A proline sits at the very start of a helix in the bacillithiol system redox-active protein YtxJ, flanked by a cysteine and an isoleucine. This helix tip and the loops around it form the site for the nanobody variants compared here. All structures and binding outcomes below are computed predictions, not measurements.

Target sequence: MAIKLSSIDQFEQVIEENKYVFVLKHSETCPISANAYDQFNKFLYERDMDGYYLIVQQERDLSDYIAKKTNVKHESPQAFYFVNGEMVWNRDHGDINVSSLAQAEE

Starting nanobody: EVQLVESGGGLVQPGGSLTLSCAASGFTFSIYVMAWYRQAPGKKRELVAGVLDSGRPFYMDSVKGRFTISRDNAKNSVYLQMNSLRAEDTAVYYCAANGGDDNDELYWGQGTLVTVSS

A model of the two together, with the target as the first chain:
């Protein structure tokens, strides 16, 4: 299921404690982000796995932290895949879908 | 005043092609993500394709390989080239502009009807 992140400490704990982590930057008011969120949830459901998301407008400091940590320009929506605490894949906007999320694992 | 004006819709045979255009005014076009949506009879409006301010496109799986989106910032216009059209592509097509998460402004055009029928 998609689990909401509400702090930098929580985010760091998640990527440290879990070998494989998907994170989504989500904007509740954007239809493109609504599409990405639906695809993210479908993917997690298909895989019977947890993933994580933040609401960009609510967690601006976490959003900025992720951009700095990954050295990837902020986009919204934007998805990341972390392996052993390191970002190995990212996509944004309409490139976030069940197919591309599955490809991140390959 | 923000305006998005679609054109190019019409009746086309299966397997045919159409080009939709959207002319924009009243906002700083070059910094918006532009998209095409469509709404078929009895269905919800769905995202079809988009193009970022950088010019990078994205496509929904249902149209990938058949549709091409592009933008011309000098003309404040976005285009959707639709090839290999199918009956299921029949819908009202809407141009939309999205300003990002620091500007939740979402603008819509009036729509243009595309009918794919023999």
């Amino acid at each position: 299921m998609a689990i909401k992140l509400s702090s930098i400490d929580q985010f760091e704990q998640v990527i440290e404690e879990n070998k494989y982590v998907f994170v989504l930057k989500h904007s509740e008011t954007c239809p493109i982000s609504a599409n990405a969120y639906d695809q993210f949830n479908k993917f997690l459901y298909e895989r019977d796995m947890d993933g994580y998301y933040l609401i960009v407008q609510q967690e601006r400091d976490l959003s900025d932290y992720i951009a700095k940590k990954t050295n990837v320009k902020h986009e919204s929506p934007q998805a990341f895949y972390f392996v052993n605490g390191e970002m190995v894949w990212n996509r944004d906007h309409g490139d976030i879908n069940v197919s591309s999320l599955a490809q991140a694992e390959e | 005043e923000v305006q998005l004006v679609e054109s190019g819709g019409g009746l086309v045979q299966p397997g045919g092609s159409l080009t939709l255009s959207c002319a924009a005014s009243g906002f700083t076009f070059s910094i918006y993500v532009m998209a095409w949506y469509r709404q078929a009879p009895g269905k919800k409006r769905e995202l079809v394709a988009g193009v970022l301010d950088s010019g990078r496109p994205f496509y929904m799986d249902s149209v990938k390989g058949r549709f091409t989106i592009s933008r011309d910032n000098a003309k404040n216009s976005v285009y959707l080239q639709m090839n290999s059209l199918r009956a299921e592509d029949t819908a009202v097509y809407y141009c939309a502009a999205n300003g990002g998460d620091d500007n939740d402004e979402l603008y819509w055009g009036q729509g243009t009807l595309v009918t794919v029928s023999s």

Numbering runs sequentially along each chain and follows no antibody scheme. Each mutant is made from, and compared with, the best design so far, called the template.

## Mutant 1: L106N

L106N is predicted to be strongly stabilizing for binding. The leucine, in the binder's CDR3, rests against target P31, whereas asparagine hydrogen-bonds to the backbone of target T29. Binder W108 now covers P31, although binder D101 loses its packing against target H74. The likely benefit is a new polar anchor with the proline still covered. This mutant becomes the template.

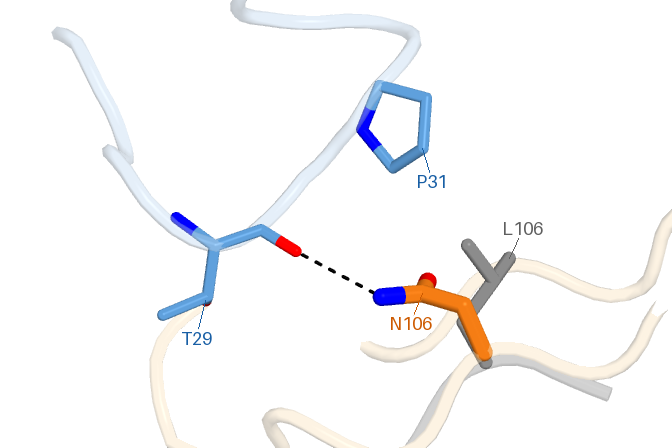
L106N beside target T29 and P31, with the old side chain gray, the new one orange and target residues blue. Throughout, dashed lines are the polar contacts of just the one model drawn; the discussion ignores those that don't recur across predictions.

## Mutant 2: V33I

The modelled outcome of V33I for engagement of the target is essentially no change. In CDR1, valine touches target I32 and H93, while isoleucine touches only H93. Hydrophobic contact with the histidine seems sufficient here. The template keeps valine.

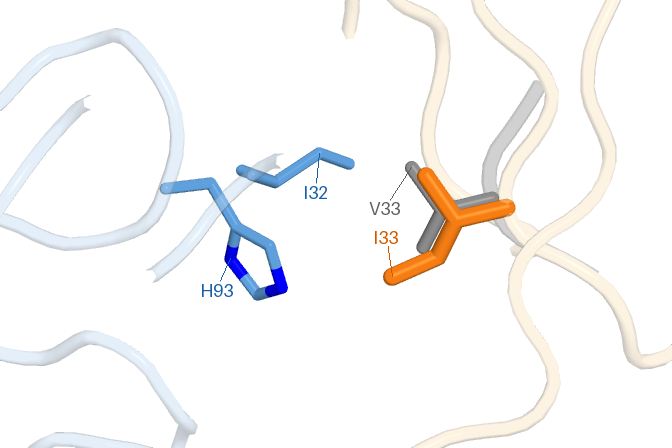
V33I with target I32 and H93.

## Mutant 3: N98I

Once N98I is introduced, the nanobody is expected to bind about as tightly as before. This CDR3 asparagine lies against target I32, and isoleucine reaches P31 as well. Binder D101 also trades packing against target S76 for a hydrogen bond. The added nonpolar contact brings no evident advantage, and the mutation is not kept.

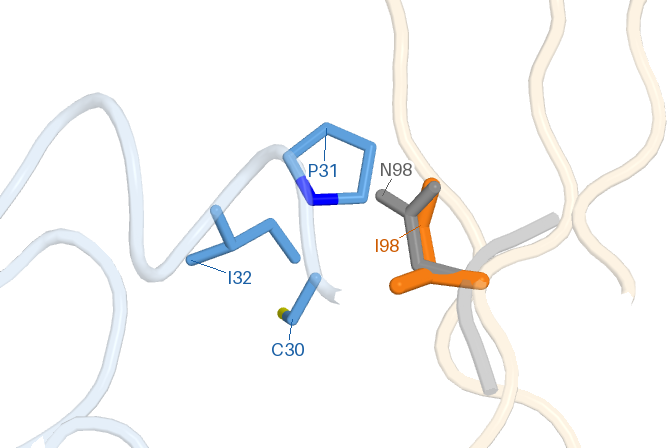
N98I with target C30, P31 and I32.

## Mutant 4: N106Q

N106Q weakens predicted binding to the target. Glutamine gives up the hydrogen bond to the target's T29 backbone and leans on P31, which binder W108 no longer touches. The amide is the same, but an extra methylene probably puts it out of position. Asparagine stays.

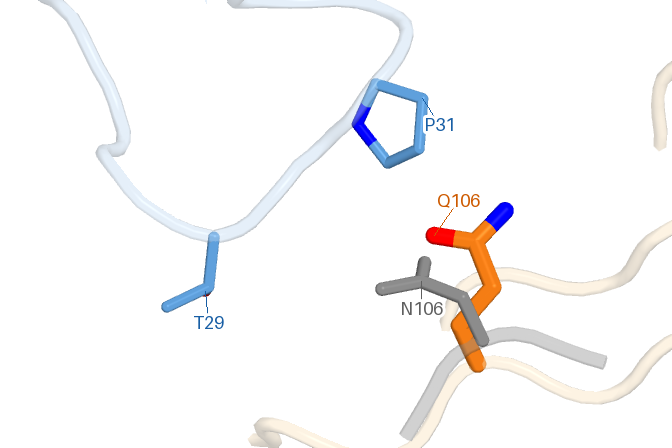
N106Q with target T29 and P31.

## Mutant 5: V33S

Computed binding after V33S is reduced. Where valine meets target I32 and H93, serine only grazes H93. Since isoleucine also loses I32 at no clear cost, the likelier problem is that a small polar side chain covers the histidine poorly. The template is unchanged.

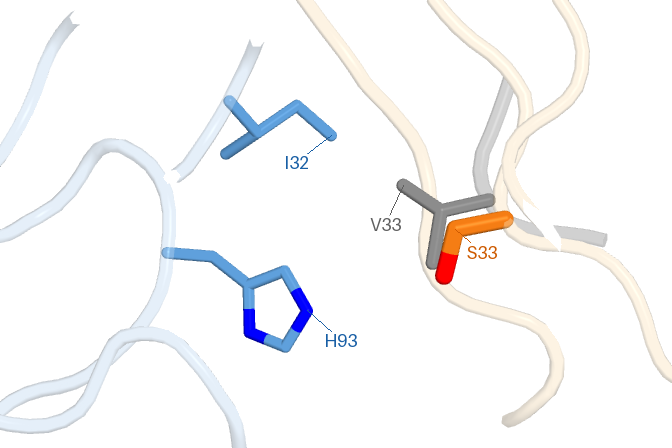
V33S with target I32 and H93.

## Mutant 6: F58Y

The predicted verdict on F58Y is a large destabilization of binding. Both rings at this CDR2 position contact target I32, H93 and G94, so the contacts do not explain the loss. One possibility is that the added hydroxyl is buried without a partner. Phenylalanine is retained.

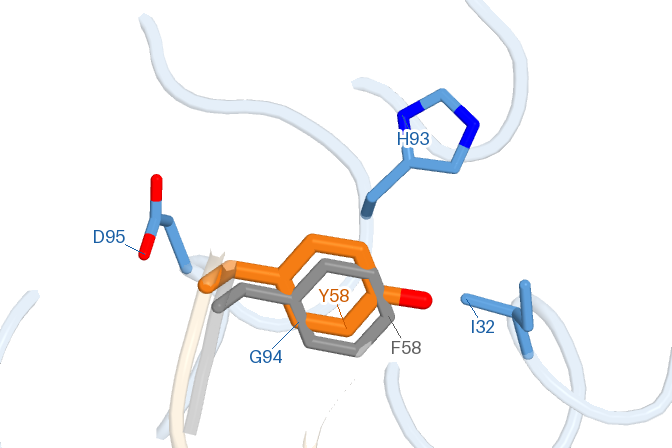
F58Y with target I32, H93, G94 and D95.

## Mutant 7: L52R

For engagement of the target, L52R brings a predicted loss. The CDR2 leucine sits against target H93. Arginine keeps that contact and adds salt bridges to target E75 and D92. Such bridges may not repay the cost of desolvating and ordering a long charged side chain. Leucine stays.

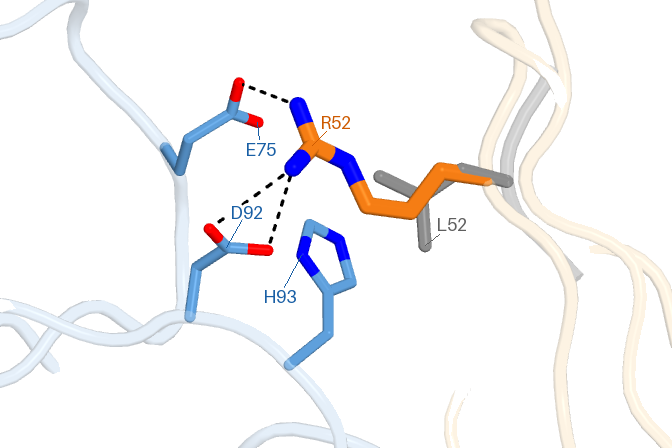
L52R with target E75, D92 and H93.

## Mutant 8: N98D

With N98D, the nanobody becomes a tighter binder in the model. Aspartate keeps the contact with target I32, adds C30 and hydrogen-bonds to the I32 backbone, while binder D104 loses its packing against target T29. The first turn of a helix offers unpaired backbone NH groups and a partial positive charge, which plausibly suit a carboxylate. The template is now L106N+N98D.

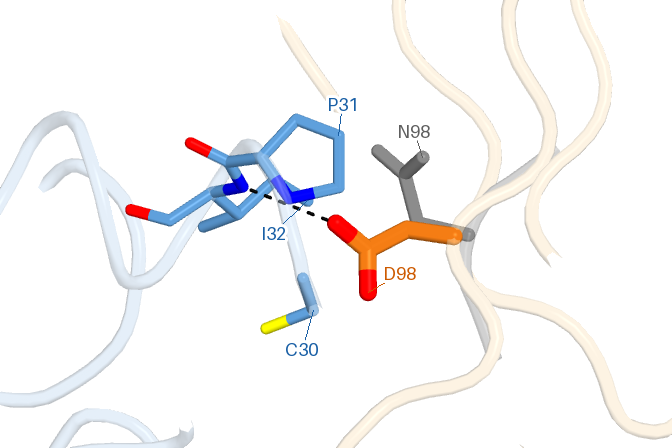
N98D with target C30, P31 and I32.

## Mutant 9: L52Y

L52Y greatly weakens predicted binding. Leucine's contact with target H93 has no counterpart to examine, because the mutant cannot be placed reliably on the target. Taken with the arginine result, this suggests that larger, more polar side chains fit poorly here. The mutation is dropped.

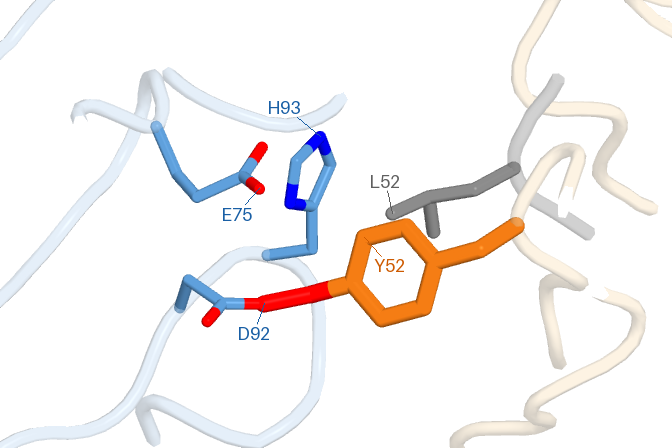
L52Y with target E75, D92 and H93.

## Mutant 10: D101N

Modelled binding after D101N is sharply reduced. This CDR3 aspartate forms a salt bridge and a backbone hydrogen bond with target R60, hydrogen-bonds to H74, and nestles against V56 and S76. Asparagine merely brushes target E75, S76 and H93. The side chains are nearly the same shape, so charge probably holds this network together. Aspartate stays.

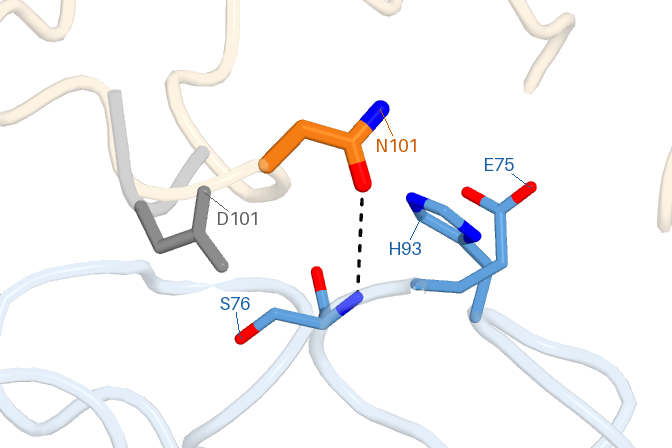
D101N with target E75, S76 and H93, the old binder laid onto the new pose.

## Mutant 11: N106L

N106L, restoring the starting residue, is computed to be strongly destabilizing for binding. In the template, asparagine bonds to the target's T29 backbone and also touches P31. The mutant yields no dependable binding geometry, but a leucine side chain cannot supply that hydrogen bond, which may account for the loss. The template stands.

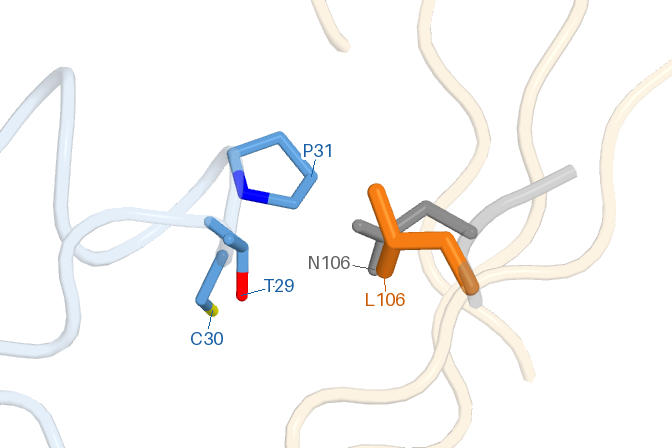
N106L with target T29, C30 and P31.

## Mutant 12: N106W

The expected outcome of N106W for target engagement is a large loss. Tryptophan spreads over target C30, P31 and I32 but forfeits the T29 backbone bond. Binder D98 loses its C30 contact and I32 hydrogen bond, and binder V33 parts from I32.

New hydrogen bonds from binder Y37, D101 and D104, to the target's I32 backbone, S76 and T29 respectively, do not compensate. The bulky ring seems to disrupt the polar fit at the helix tip, and it is not kept.

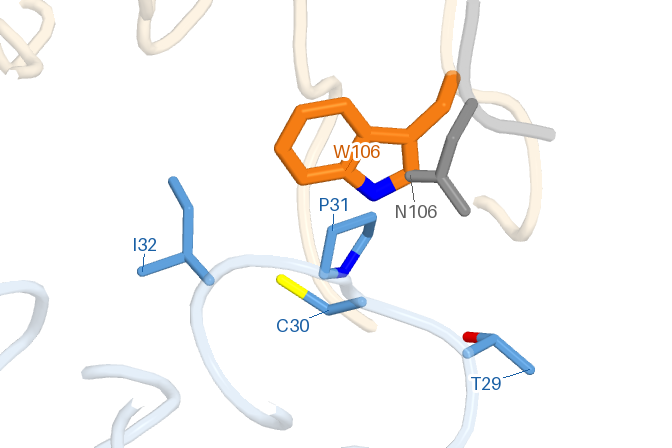
N106W with target T29, C30, P31 and I32.

## Mutant 13: S30P

Once S30P is introduced, predicted binding is neither appreciably tighter nor weaker. Neither residue at this CDR1 position makes lasting contact with the target, and the loop apparently tolerates proline's stiffness. The template keeps serine.

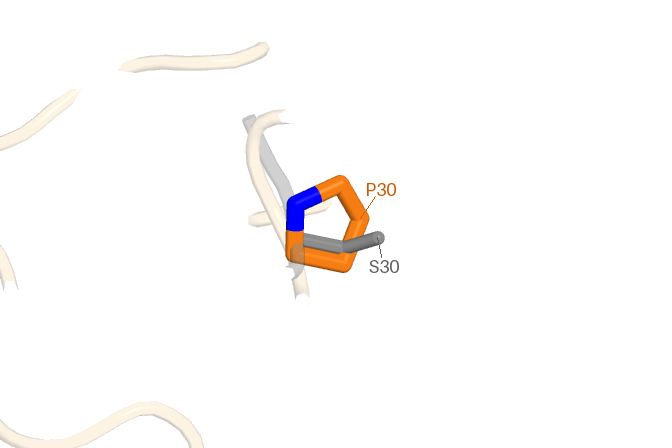
S30P, with no target residue close enough to draw.

## Mutant 14: N103G

N103G strengthens predicted binding to the target. The CDR3 asparagine only skims target T29, and glycine has no stable contact of its own. The gains appear nearby: the backbone of binder G100 now hydrogen-bonds to target S27 and T29, and binder D101 bonds to target S76. Glycine allows backbone angles that other residues resist, which may let the loop settle closer. The template becomes L106N+N98D+N103G.

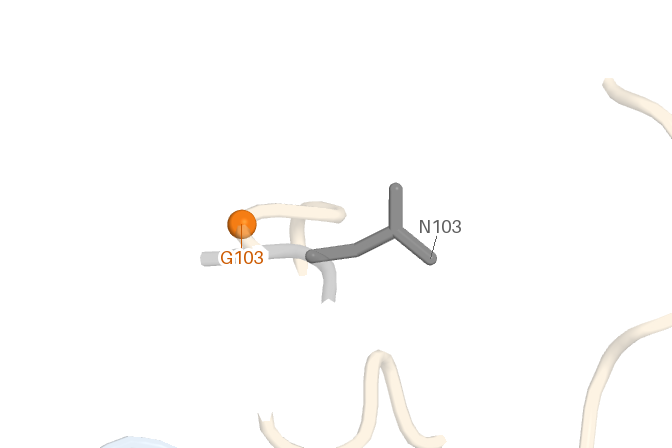
N103G, with no target residue close enough to draw.

## Mutant 15: D98E

Expected binding after D98E is reduced. Glutamate touches target P31 and I32 but lacks aspartate's C30 contact and I32 backbone bond. Binder G100 loses its bonds to target S27 and T29, while binder D102 takes over target V56 from D101 and bonds to target S27 and H74. The charge is unchanged, so the extra length probably shifts the loop. Aspartate is retained.

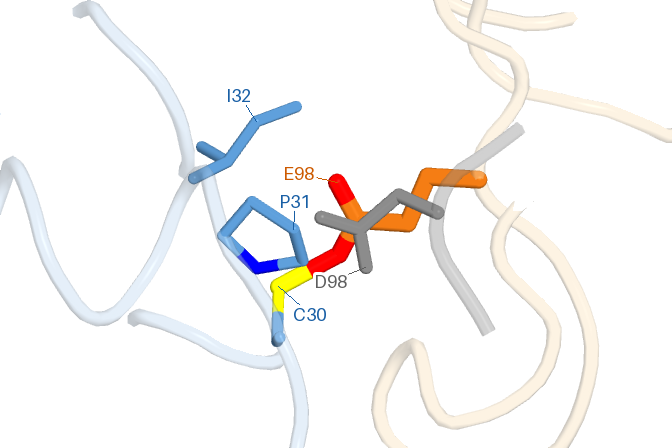
D98E with target C30, P31 and I32.

## Mutant 16: N106L

On the template that now carries G103, N106L is predicted to be strongly destabilizing for binding. Leucine keeps contact with target P31 but cannot bond to T29. As with tryptophan, binder D98 loses its C30 contact and I32 bond, and binder V33 loses I32. This suggests that N106 also helps to position D98. Asparagine stays.

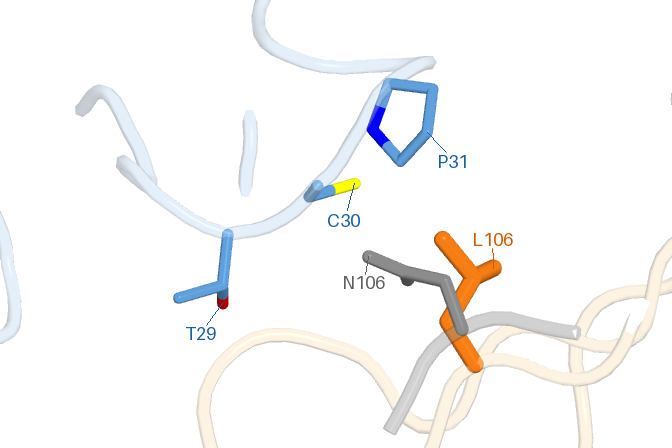
N106L with target T29, C30 and P31.

## Mutant 17: D98L

The computed outcome of D98L for target engagement is a large loss. Leucine lies against target P31 and I32, without the C30 contact or the I32 backbone bond. Binder G100 loses its bonds to target S27 and T29, and binder V33 loses I32. Nonpolar contact can apparently stand in for asparagine here, as in N98I, but not for aspartate. The template is unchanged.

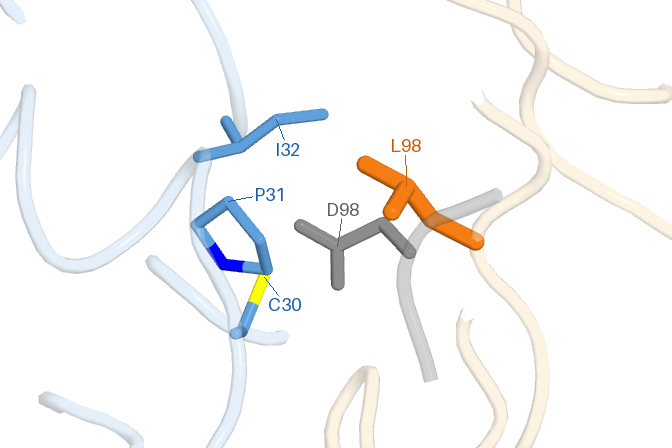
D98L with target C30, P31 and I32.

## Mutant 18: G100A

With G100A, the nanobody is predicted to be a weaker binder. This CDR3 position keeps its backbone hydrogen bonds to target S27 and T29, so its own contacts do not explain the result. Elsewhere, binder D102 loses its salt bridge to target R60 and binder V33 loses target I32, perhaps because the methyl group nudges the loop. Glycine stays.

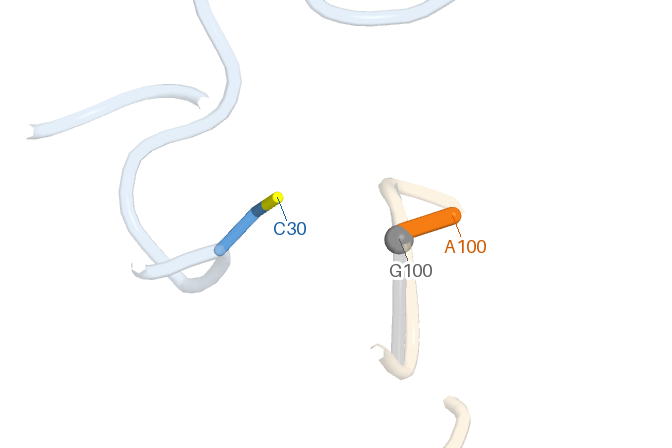
G100A with target C30.

The best design in the series is L106N+N98D+N103G. It is predicted to bind far better than the starting nanobody, and its interface is modelled with confidence.

Final sequence: EVQLVESGGGLVQPGGSLTLSCAASGFTFSIYVMAWYRQAPGKKRELVAGVLDSGRPFYMDSVKGRFTISRDNAKNSVYLQMNSLRAEDTAVYYCAADGGDDGDENYWGQGTLVTVSS

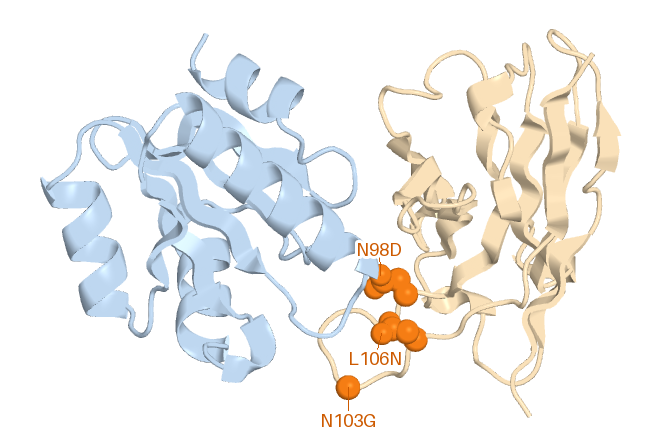
The whole final complex, with the target pale blue, the binder pale orange and the side chains changed by L106N+N98D+N103G as orange spheres.

Against this target, the predictions favor short polar side chains that reach the backbone at the helix tip: binder D98 for target I32, and binder N106 for target T29. They also favor a negative charge at binder 101, facing target R60, H74 and S76, and glycines at 100 and 103, which probably let CDR3 fit closely.

Around target H93, the preference is for hydrophobic binder residues: valine or isoleucine at 33, leucine at 52 and phenylalanine at 58. Binder Y37 and W108 cover target P31, and binder R56 pairs with target D92 and D95, although no mutant tests these positions.

The predictions argue against longer or nonpolar side chains at binder 98 and 106, removing the charge at 101, and adding a methyl at 100. They likewise disfavor serine at 33, arginine or tyrosine at 52, and a hydroxyl on the ring at 58.